Stepwise edits to a minibinder for a winged helix-turn-helix regulator

The target is a winged helix-turn-helix transcriptional regulator from Actinomycetes.

Target sequence: MKLLSRSAAEAYASWFRCVADPTRLQVLHALACELRPMRVGEVAEAVGIAQSTASVHLQRLLDDEFVLVDRSGTASWYLVNAACLEQFPQAADQVMGTLVGSIPLPDAEVEAPWHCRAEAMTTPL

Starting binder sequence: MSEFDEYAFYLIDRLRKVARRAKRSGDSEEKEALVERLERLLQLLVHAVPFLPSKRIRRVVRRFIRQIAQEFRREIRNRRLLREMRRVARRR

A model of the two together, with the target as the first chain:
């Protein structure tokens, strides 16, 4: 019998709060479907909302690390965080008692915001 | 190192783990699910390449993409993805 630890429950609750908005969920979904960097205008068009609305939701998703942004050029490019793609479905399954994930998350890595950095990323390929 | 450079290495690490498990899996349903996960992560990596500012890191990532494209050429069902991987893996 595996009851969710308090720290896992707190992290999952934070993740669910971030996506508890229909428009923001659609924004995240557009990025998750395209799996490529997108500009605010592209996201707005895909969802059918104003660019200012898309920008607000992208910033909220960025703040909680559901998405990443590249601002090095003249435009900002948003990309879904792969950690979200892998861990968010597992969170829902763990809460519901269905074990689906093949790669367990240590409690220390189940903190909000998401941690997409691999600490071993200094190892050359 | 930029956030996209760090993200690319994160993707490579995850891709290696998923790939190893997919190769050793004896269960066809599990293997199909792992290949689908592999394809989604590969799409993210392939599409991130133009945003990697370091020429050295881009070269490392392209080499990795080439290796996976060769290793999983029969398993990857998404033929458009495989073409994109091969295109991105070309040296420039």
């Amino acid at each position: 019998m595996k009851l969710l630890s308090r720290s896992a429950a707190e992290a999952y609750a934070s993740w669910f709060r971030c996506v508890a908005d229909p428009t923001r969920l659609q924004v995240l979904h557009a990025l998750a479907c395209e799996l490529r960097p997108m500009r605010v205008g592209e996201v707005a068009e895909a969802v059918g909302i104003a660019q200012s609305t898309a920008s607000v939701h992208l910033q909220r998703l960025l703040d909680d690390e559901f998405v990443l942004v590249d601002r090095s050029g003249t435009a900002s490019w948003y990309l879904v965080n792969a950690a979200c793609l892998e861990q968010f479905p597992q969170a829902a399954d763990q809460v519901m008692g269905t074990l689906v994930g093949s790669i367990p998350l240590p409690d220390a890595e189940v903190e909000a915001p998401w941690h997409c950095r691999a600490e071993a990323m200094t190892t050359p390929l | 190192m930029s956030e996209f450079d760090e993200y690319a290495f994160y993707l490579i690490d995850r891709l290696r783990k998923v790939a190893r498990r997919a190769k050793r899996s004896g269960d066809s349903e599990e293997k199909e699910a792992l290949v689908e996960r592999l394809e989604r992560l590969l799409q993210l990596l392939v599409h991130a390449v133009p945003f990697l500012p370091s020429k050295r890191i881009r070269r490392v990532v392209r080499r990795f993409i080439r290796q996976i494209a060769q290793e999983f050429r029969r398993e990857i069902r998404n033929r458009r993805l495989l073409r994109e991987m091969r295109r991105v893996a070309r040296r420039r």

All structures and effects on binding described here are computer predictions, not measurements.

Step 1 makes the edit A8K in the binder's first helix. The starting sequence has no reliable placement on the target, so Ala8 has no identifiable partner. The predicted effect is neutral. The placement stays uncertain with the longer, charged lysine, and the starting sequence remains the parent sequence.

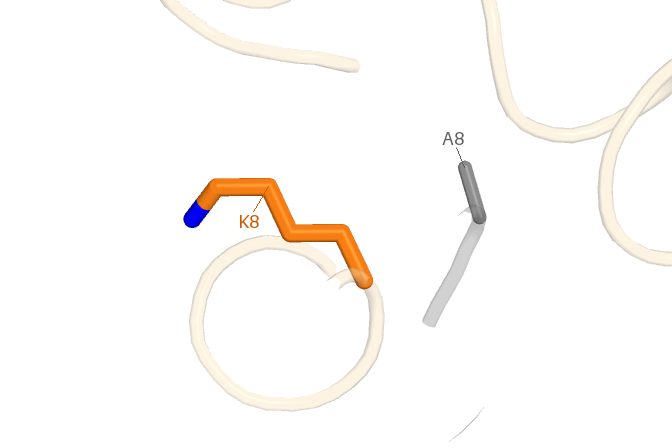
The A8K site, with no target residue near enough to draw; close-ups show the old side chain in gray, the new one in orange and target residues in blue. In every panel, a dashed line is a polar contact in that particular model; the text follows the consensus of the predictions, so the two can differ.

Step 2 tries F51V in the second helix, where the contacts of Phe51 are likewise undefined. Here the predicted effect is negative, and the edit is dropped. Losing a broad aromatic surface may matter, but neither version docks clearly enough to show why.

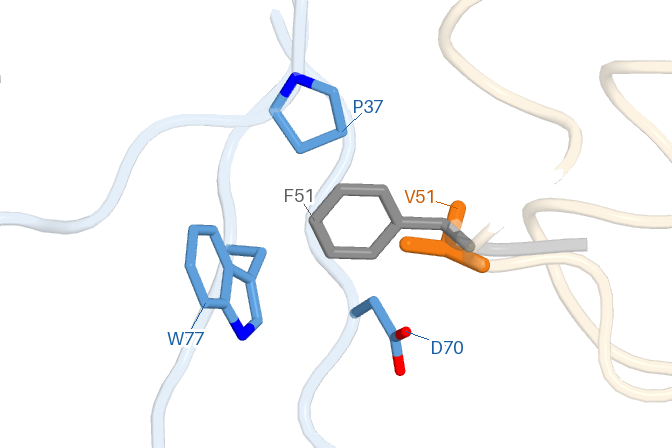
F51V with target residues Pro37, Asp70 and Trp77.

In step 3, Y10H replaces a first-helix tyrosine whose partners cannot yet be assigned. The predicted effect is negligible. The smaller ring leaves the docking unresolved, and Tyr10 stays.

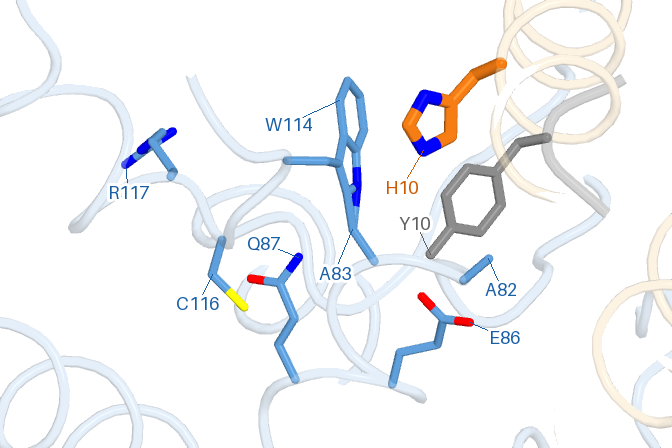
Y10H with target residues including Ala82, Ala83, Glu86 and Trp114.

Step 4 reverses a charge in the first helix with E6R. Glu6 has no dependable contacts to compare. The edit has a neutral predicted effect, brings no settled binding mode and is set aside.

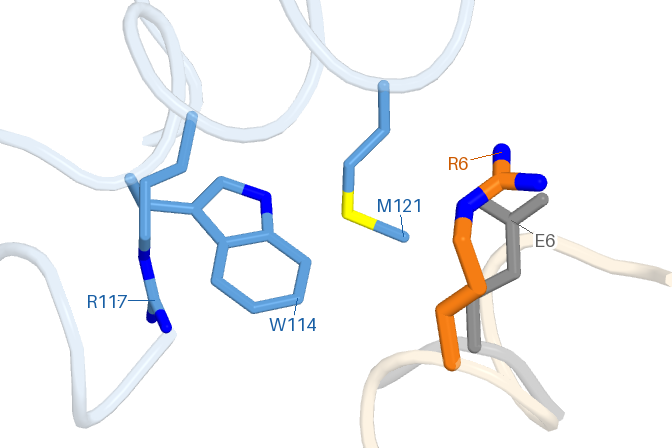
E6R with target residues Trp114, Arg117 and Met121.

Step 5 moves to the third helix with V60L, at a valine whose position against the target is uncertain. The predicted effect is again neutral. A slightly larger hydrophobic side chain does not anchor the binder, and the parent sequence is unchanged.

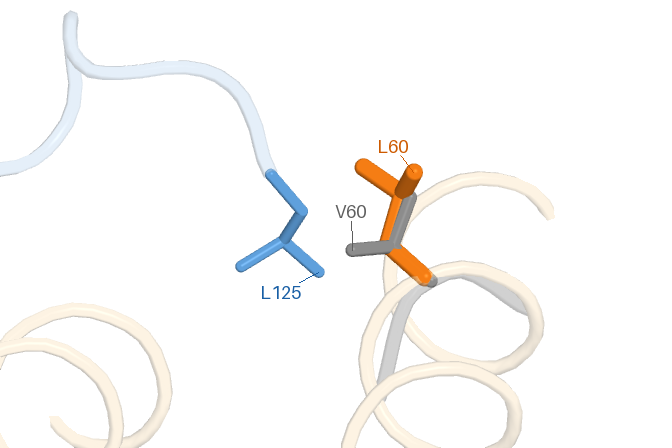
V60L with target residue Leu125.

Step 6 shortens a second-helix side chain with L41V. What Leu41 touches is unknown at this stage. The predicted effect is negative, so leucine stays. There is no trustworthy complex to explain this, although valine has less reach and generally suits a helix less well.

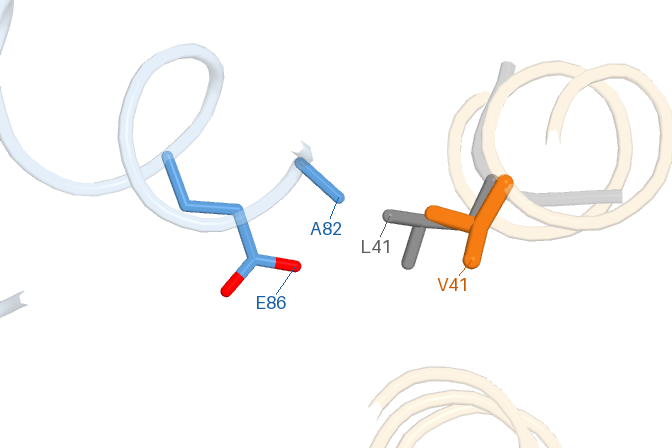
L41V with target residues Ala82 and Glu86.

Step 7 is R16A, which removes a long, charged side chain with no established partner from the first helix. The predicted effect comes out neutral. Ala16 makes no lasting contact with the target, and the edit is not kept.

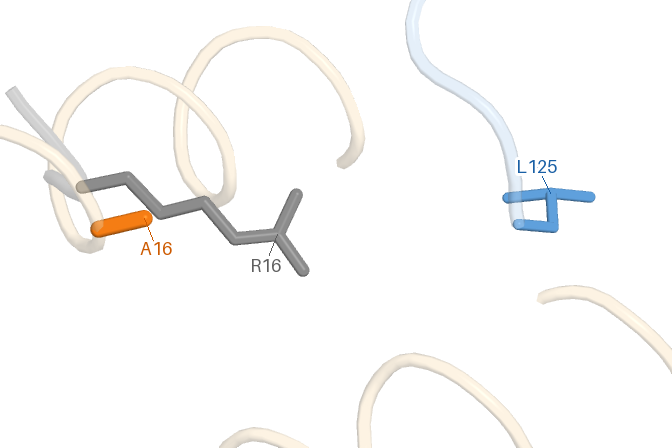
R16A with target residue Leu125.

Step 8 introduces A48I in the second helix, where Ala48 cannot be placed against the target. The predicted effect is strongly positive. The binder now adopts a defined position, with Ile48 lightly touching target Pro37 and Leu79. The larger nonpolar side chain probably fills space that alanine leaves open, though such light contact does not fully explain so large a gain. A48I enters the parent sequence.

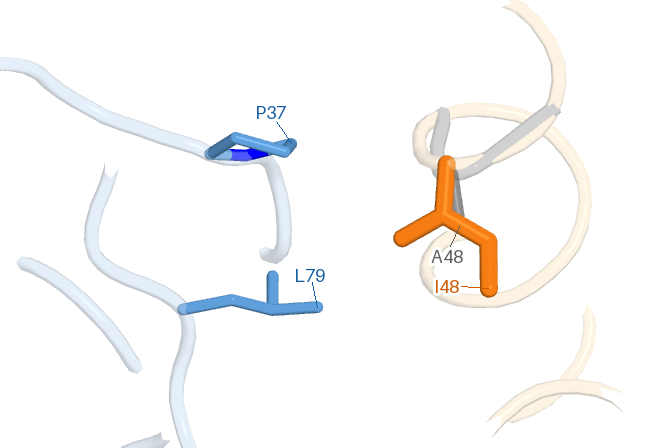
A48I with target residues Pro37 and Leu79, the old binder superimposed on the new pose.

Step 9 tests H47S next door. Binder His47 hydrogen-bonds to the backbone of target Leu35 and rests against Arg36, both in a loop. The predicted effect is neutral. Serine keeps the Arg36 contact but loses the hydrogen bond, which suggests that this bond contributes little. The parent sequence retains histidine.

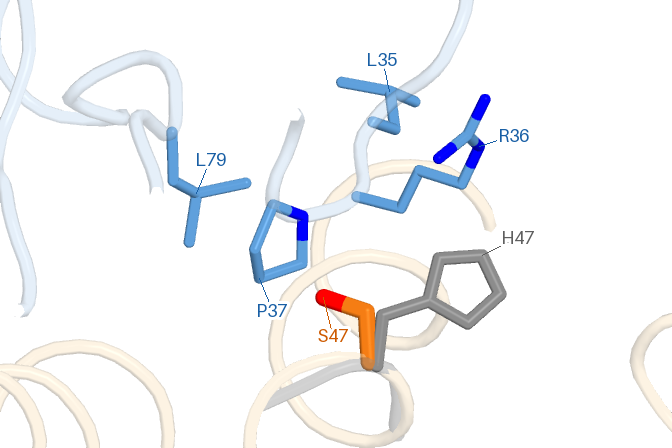
H47S with target residues Leu35, Arg36, Pro37 and Leu79, the old binder superimposed on the new pose.

Step 10 makes R40K at a second-helix arginine that lies against target Leu35. This has a negligible predicted effect. Lysine also reaches Leu35, presumably because both side chains offer a long aliphatic stem. Elsewhere, binder Tyr7 loses touch with target Asn81. The edit is not carried forward.

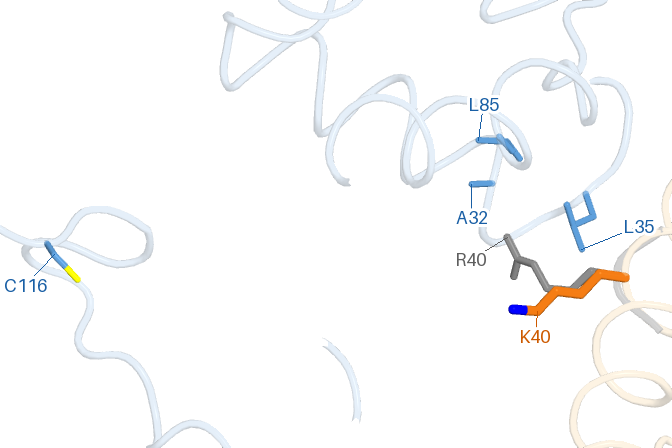
R40K with target residues Ala32, Leu35, Leu85 and Cys116.

Step 11 returns to position 51 with F51N. In the current parent sequence, Phe51 covers target Pro37 and the strand residues Asp70 and Trp77. The predicted effect is negative. Asparagine holds only Pro37, and the binder shifts. Since valine also fared worse, the likely requirement is a large ring able to span the proline and tryptophan, more than hydrophobicity alone. Phe51 stays.

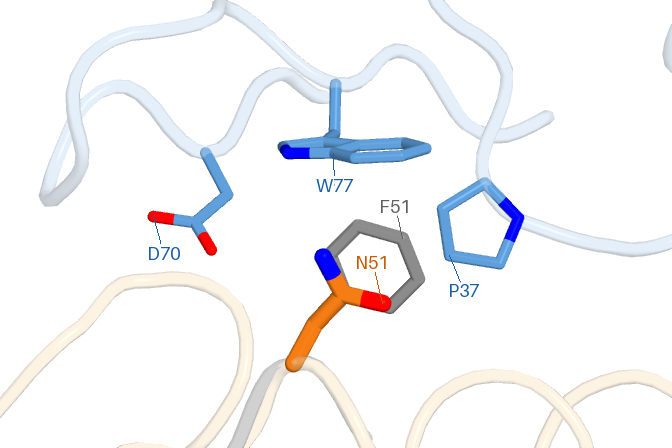
F51N with target residues Pro37, Asp70 and Trp77, the old binder superimposed on the new pose.

Step 12 applies R91Q in the binder's C-terminal tail, where Arg91 has no persistent target contact. The predicted effect is neutral, and glutamine finds no partner either. The contact between binder Tyr7 and target Asn81 disappears again, which suggests that it is marginal. The parent sequence stays as it is.

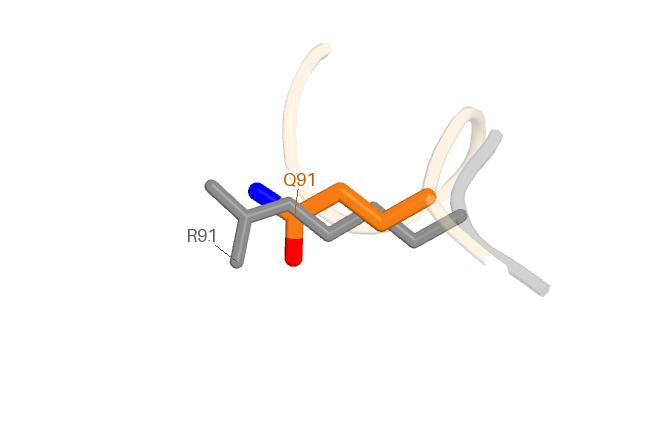
The R91Q site, with no target residue near enough to draw.

Step 13 makes E3T at the start of the first helix, where Glu3 sits against Leu68 on a target strand. The predicted effect is positive. Threonine touches the same leucine, and binder Tyr7 once more lets go of target Asn81, so no added contact explains the gain. A small, uncharged side chain with a methyl group may suit the leucine better than a carboxylate does, especially with target Asp70 on the same strand. E3T joins A48I in the parent sequence.

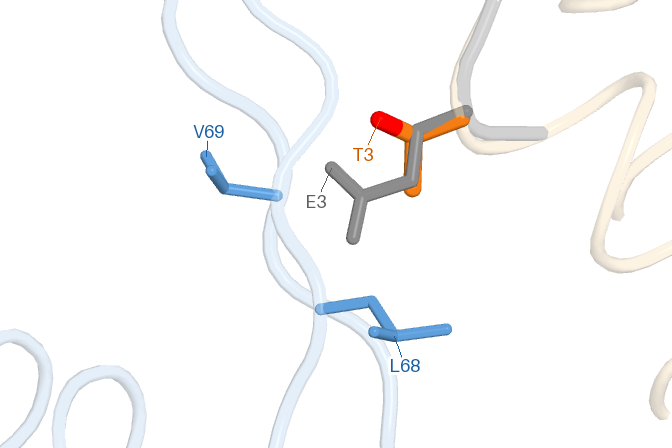
E3T with target residues Leu68 and Val69, the old binder superimposed on the new pose.

Step 14 enlarges the neighboring ring with F4W. Binder Phe4 nestles among target Pro37, Leu68, Val69, Asp70 and Leu79. The predicted effect is strongly negative. Tryptophan keeps the strand contacts but loses Pro37, and the binder moves. In the shifted position, binder Tyr7 touches target Asn81, while binder Tyr10 forms a hydrogen bond and binder Arg37 a salt bridge with target Glu86. These additions do not compensate, probably because the indole is too bulky for the site and disturbs the overall fit. The edit is discarded.

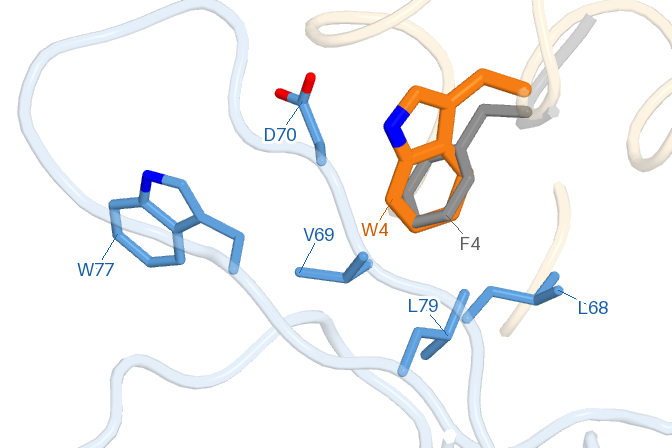
F4W with target residues Leu68, Val69, Asp70, Trp77 and Leu79, the old binder superimposed on the new pose.

Step 15 is L44K, at a second-helix leucine that presses against target Leu35 and Leu79. Its predicted effect is large and negative, and the binder no longer has a reliable placement. The likely cause is that lysine puts a charge between nonpolar side chains, where it would shed water without gaining an acidic partner. Leu44 is retained.

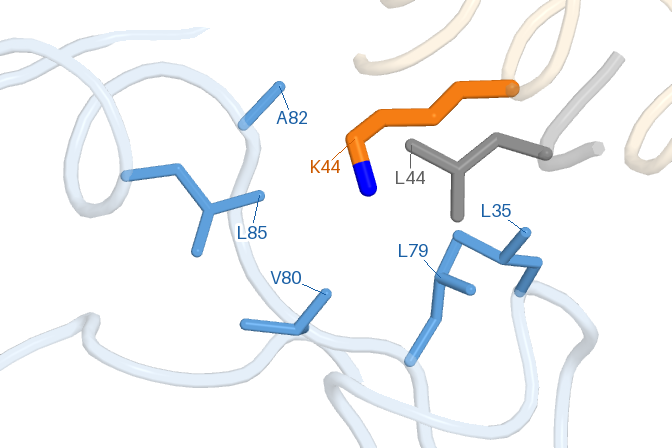
L44K with target residues Leu35, Leu79, Val80, Ala82 and Leu85.

Step 16 tries Y7H in the first helix. Binder Tyr7 contacts target Leu68, Leu79 and Trp114 and hydrogen-bonds to the backbone of Val80 and Ala82. The predicted effect is positive. Histidine keeps Leu68 and the Ala82 hydrogen bond, gives up Leu79, Val80 and Trp114, and lies against Asn81 and Ala82. Binder Tyr10 and Leu11 now reach target Ala82, and binder Arg40 reaches target Leu85, while binder Phe4 releases target Leu68 and Val69. The shorter ring seems to let the binder settle closer to the target helix that carries Ala82, while still bonding to its backbone. Y7H is added to the parent sequence.

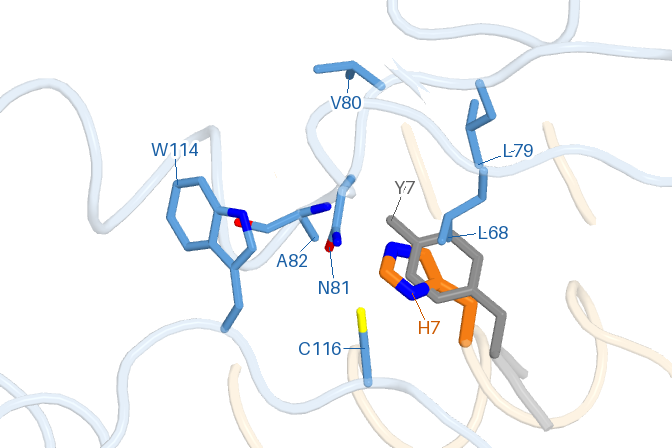
Y7H with target residues including Leu68, Leu79, Val80, Asn81, Ala82 and Trp114.

Step 17 makes L34I in the second helix, where Leu34 only grazes Ile103 in a target loop. The predicted effect is neutral. Isoleucine has no consistent target contact, so the original touch appears dispensable. The edit is not adopted.

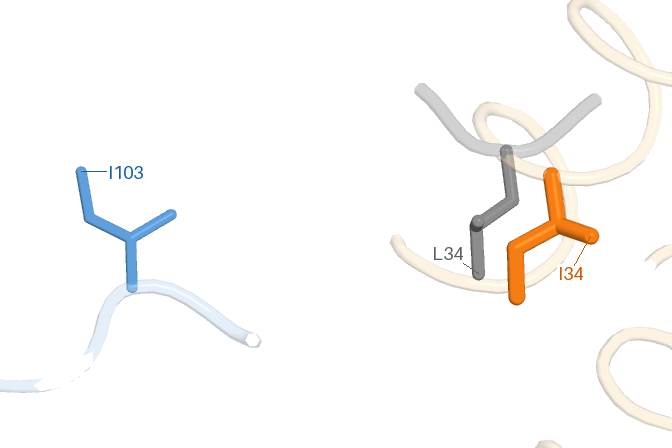
L34I with target residue Ile103.

Step 18 revisits position 10 with Y10K. Binder Tyr10 now lies over target Ala82 and Ala83. The predicted effect is negative. Lysine leaves both alanines and touches target Trp114 instead. A flat ring probably covers these small nonpolar residues better than a flexible, charged chain. That is compatible with the neutral result for histidine, although that edit was made before the binder had a defined position. Tyr10 stays.

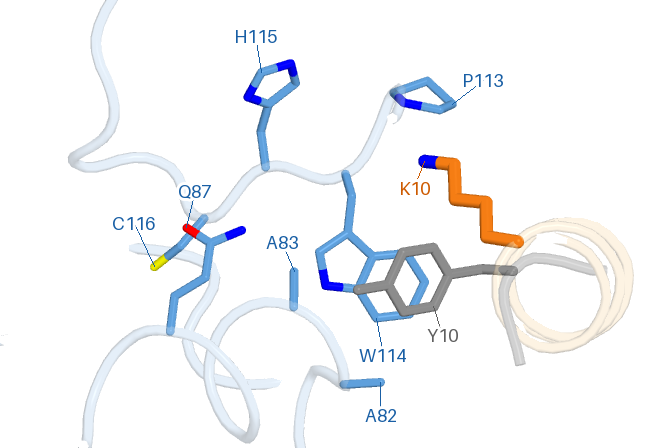
Y10K with target residues including Ala82, Ala83, Gln87 and Trp114.

The best design is the parent sequence reached at step 16, carrying E3T, Y7H and A48I. Its predicted binding is far better than that of the start, and its interface is modelled with confidence.

Final binder sequence: MSTFDEHAFYLIDRLRKVARRAKRSGDSEEKEALVERLERLLQLLVHIVPFLPSKRIRRVVRRFIRQIAQEFRREIRNRRLLREMRRVARRR

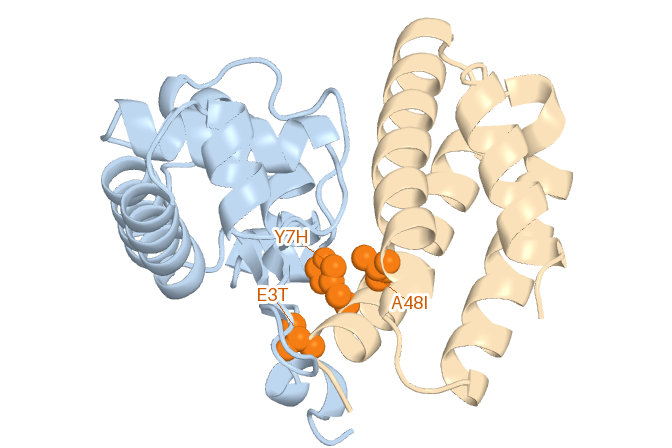
The final complex, with the target in pale blue, the binder in pale orange and the side chains that differ from the start as orange spheres.

The predictions favor a binder whose first and second helices cover a mostly nonpolar target surface around Leu35, Pro37, Leu68, Trp77, Leu79 and Ala82. On the binder's second helix, they favor leucine at 44 against target Leu35, Leu79, Val80 and Ala82, isoleucine over alanine at 48 against Pro37 and Leu79, and phenylalanine at 51 across Pro37 and Trp77. Leucine is also preferred to valine at 41, which lies against target Glu86 in the final model.

On the binder's first helix, the predictions favor a close fit over bulk. That means threonine at 3 beside target Leu68, phenylalanine at 4 against Pro37, Asp70 and Leu79, histidine at 7 bonding to the Ala82 backbone, and tyrosine at 10 over Ala82 and Ala83. Binder Arg14 and Arg37 form salt bridges with target Glu86, and binder Leu11 and Gln43 touch target Ala82 and Leu35 respectively, but none of these positions was edited, so their value is untested. Binder positions 34, 40, 47 and 91 tolerate the substitutions tried.

The edits that the predictions most disfavor are lysine at 44, in the nonpolar center, and the oversized tryptophan at 4. They also argue against smaller side chains at 51, valine at 41 and lysine at 10.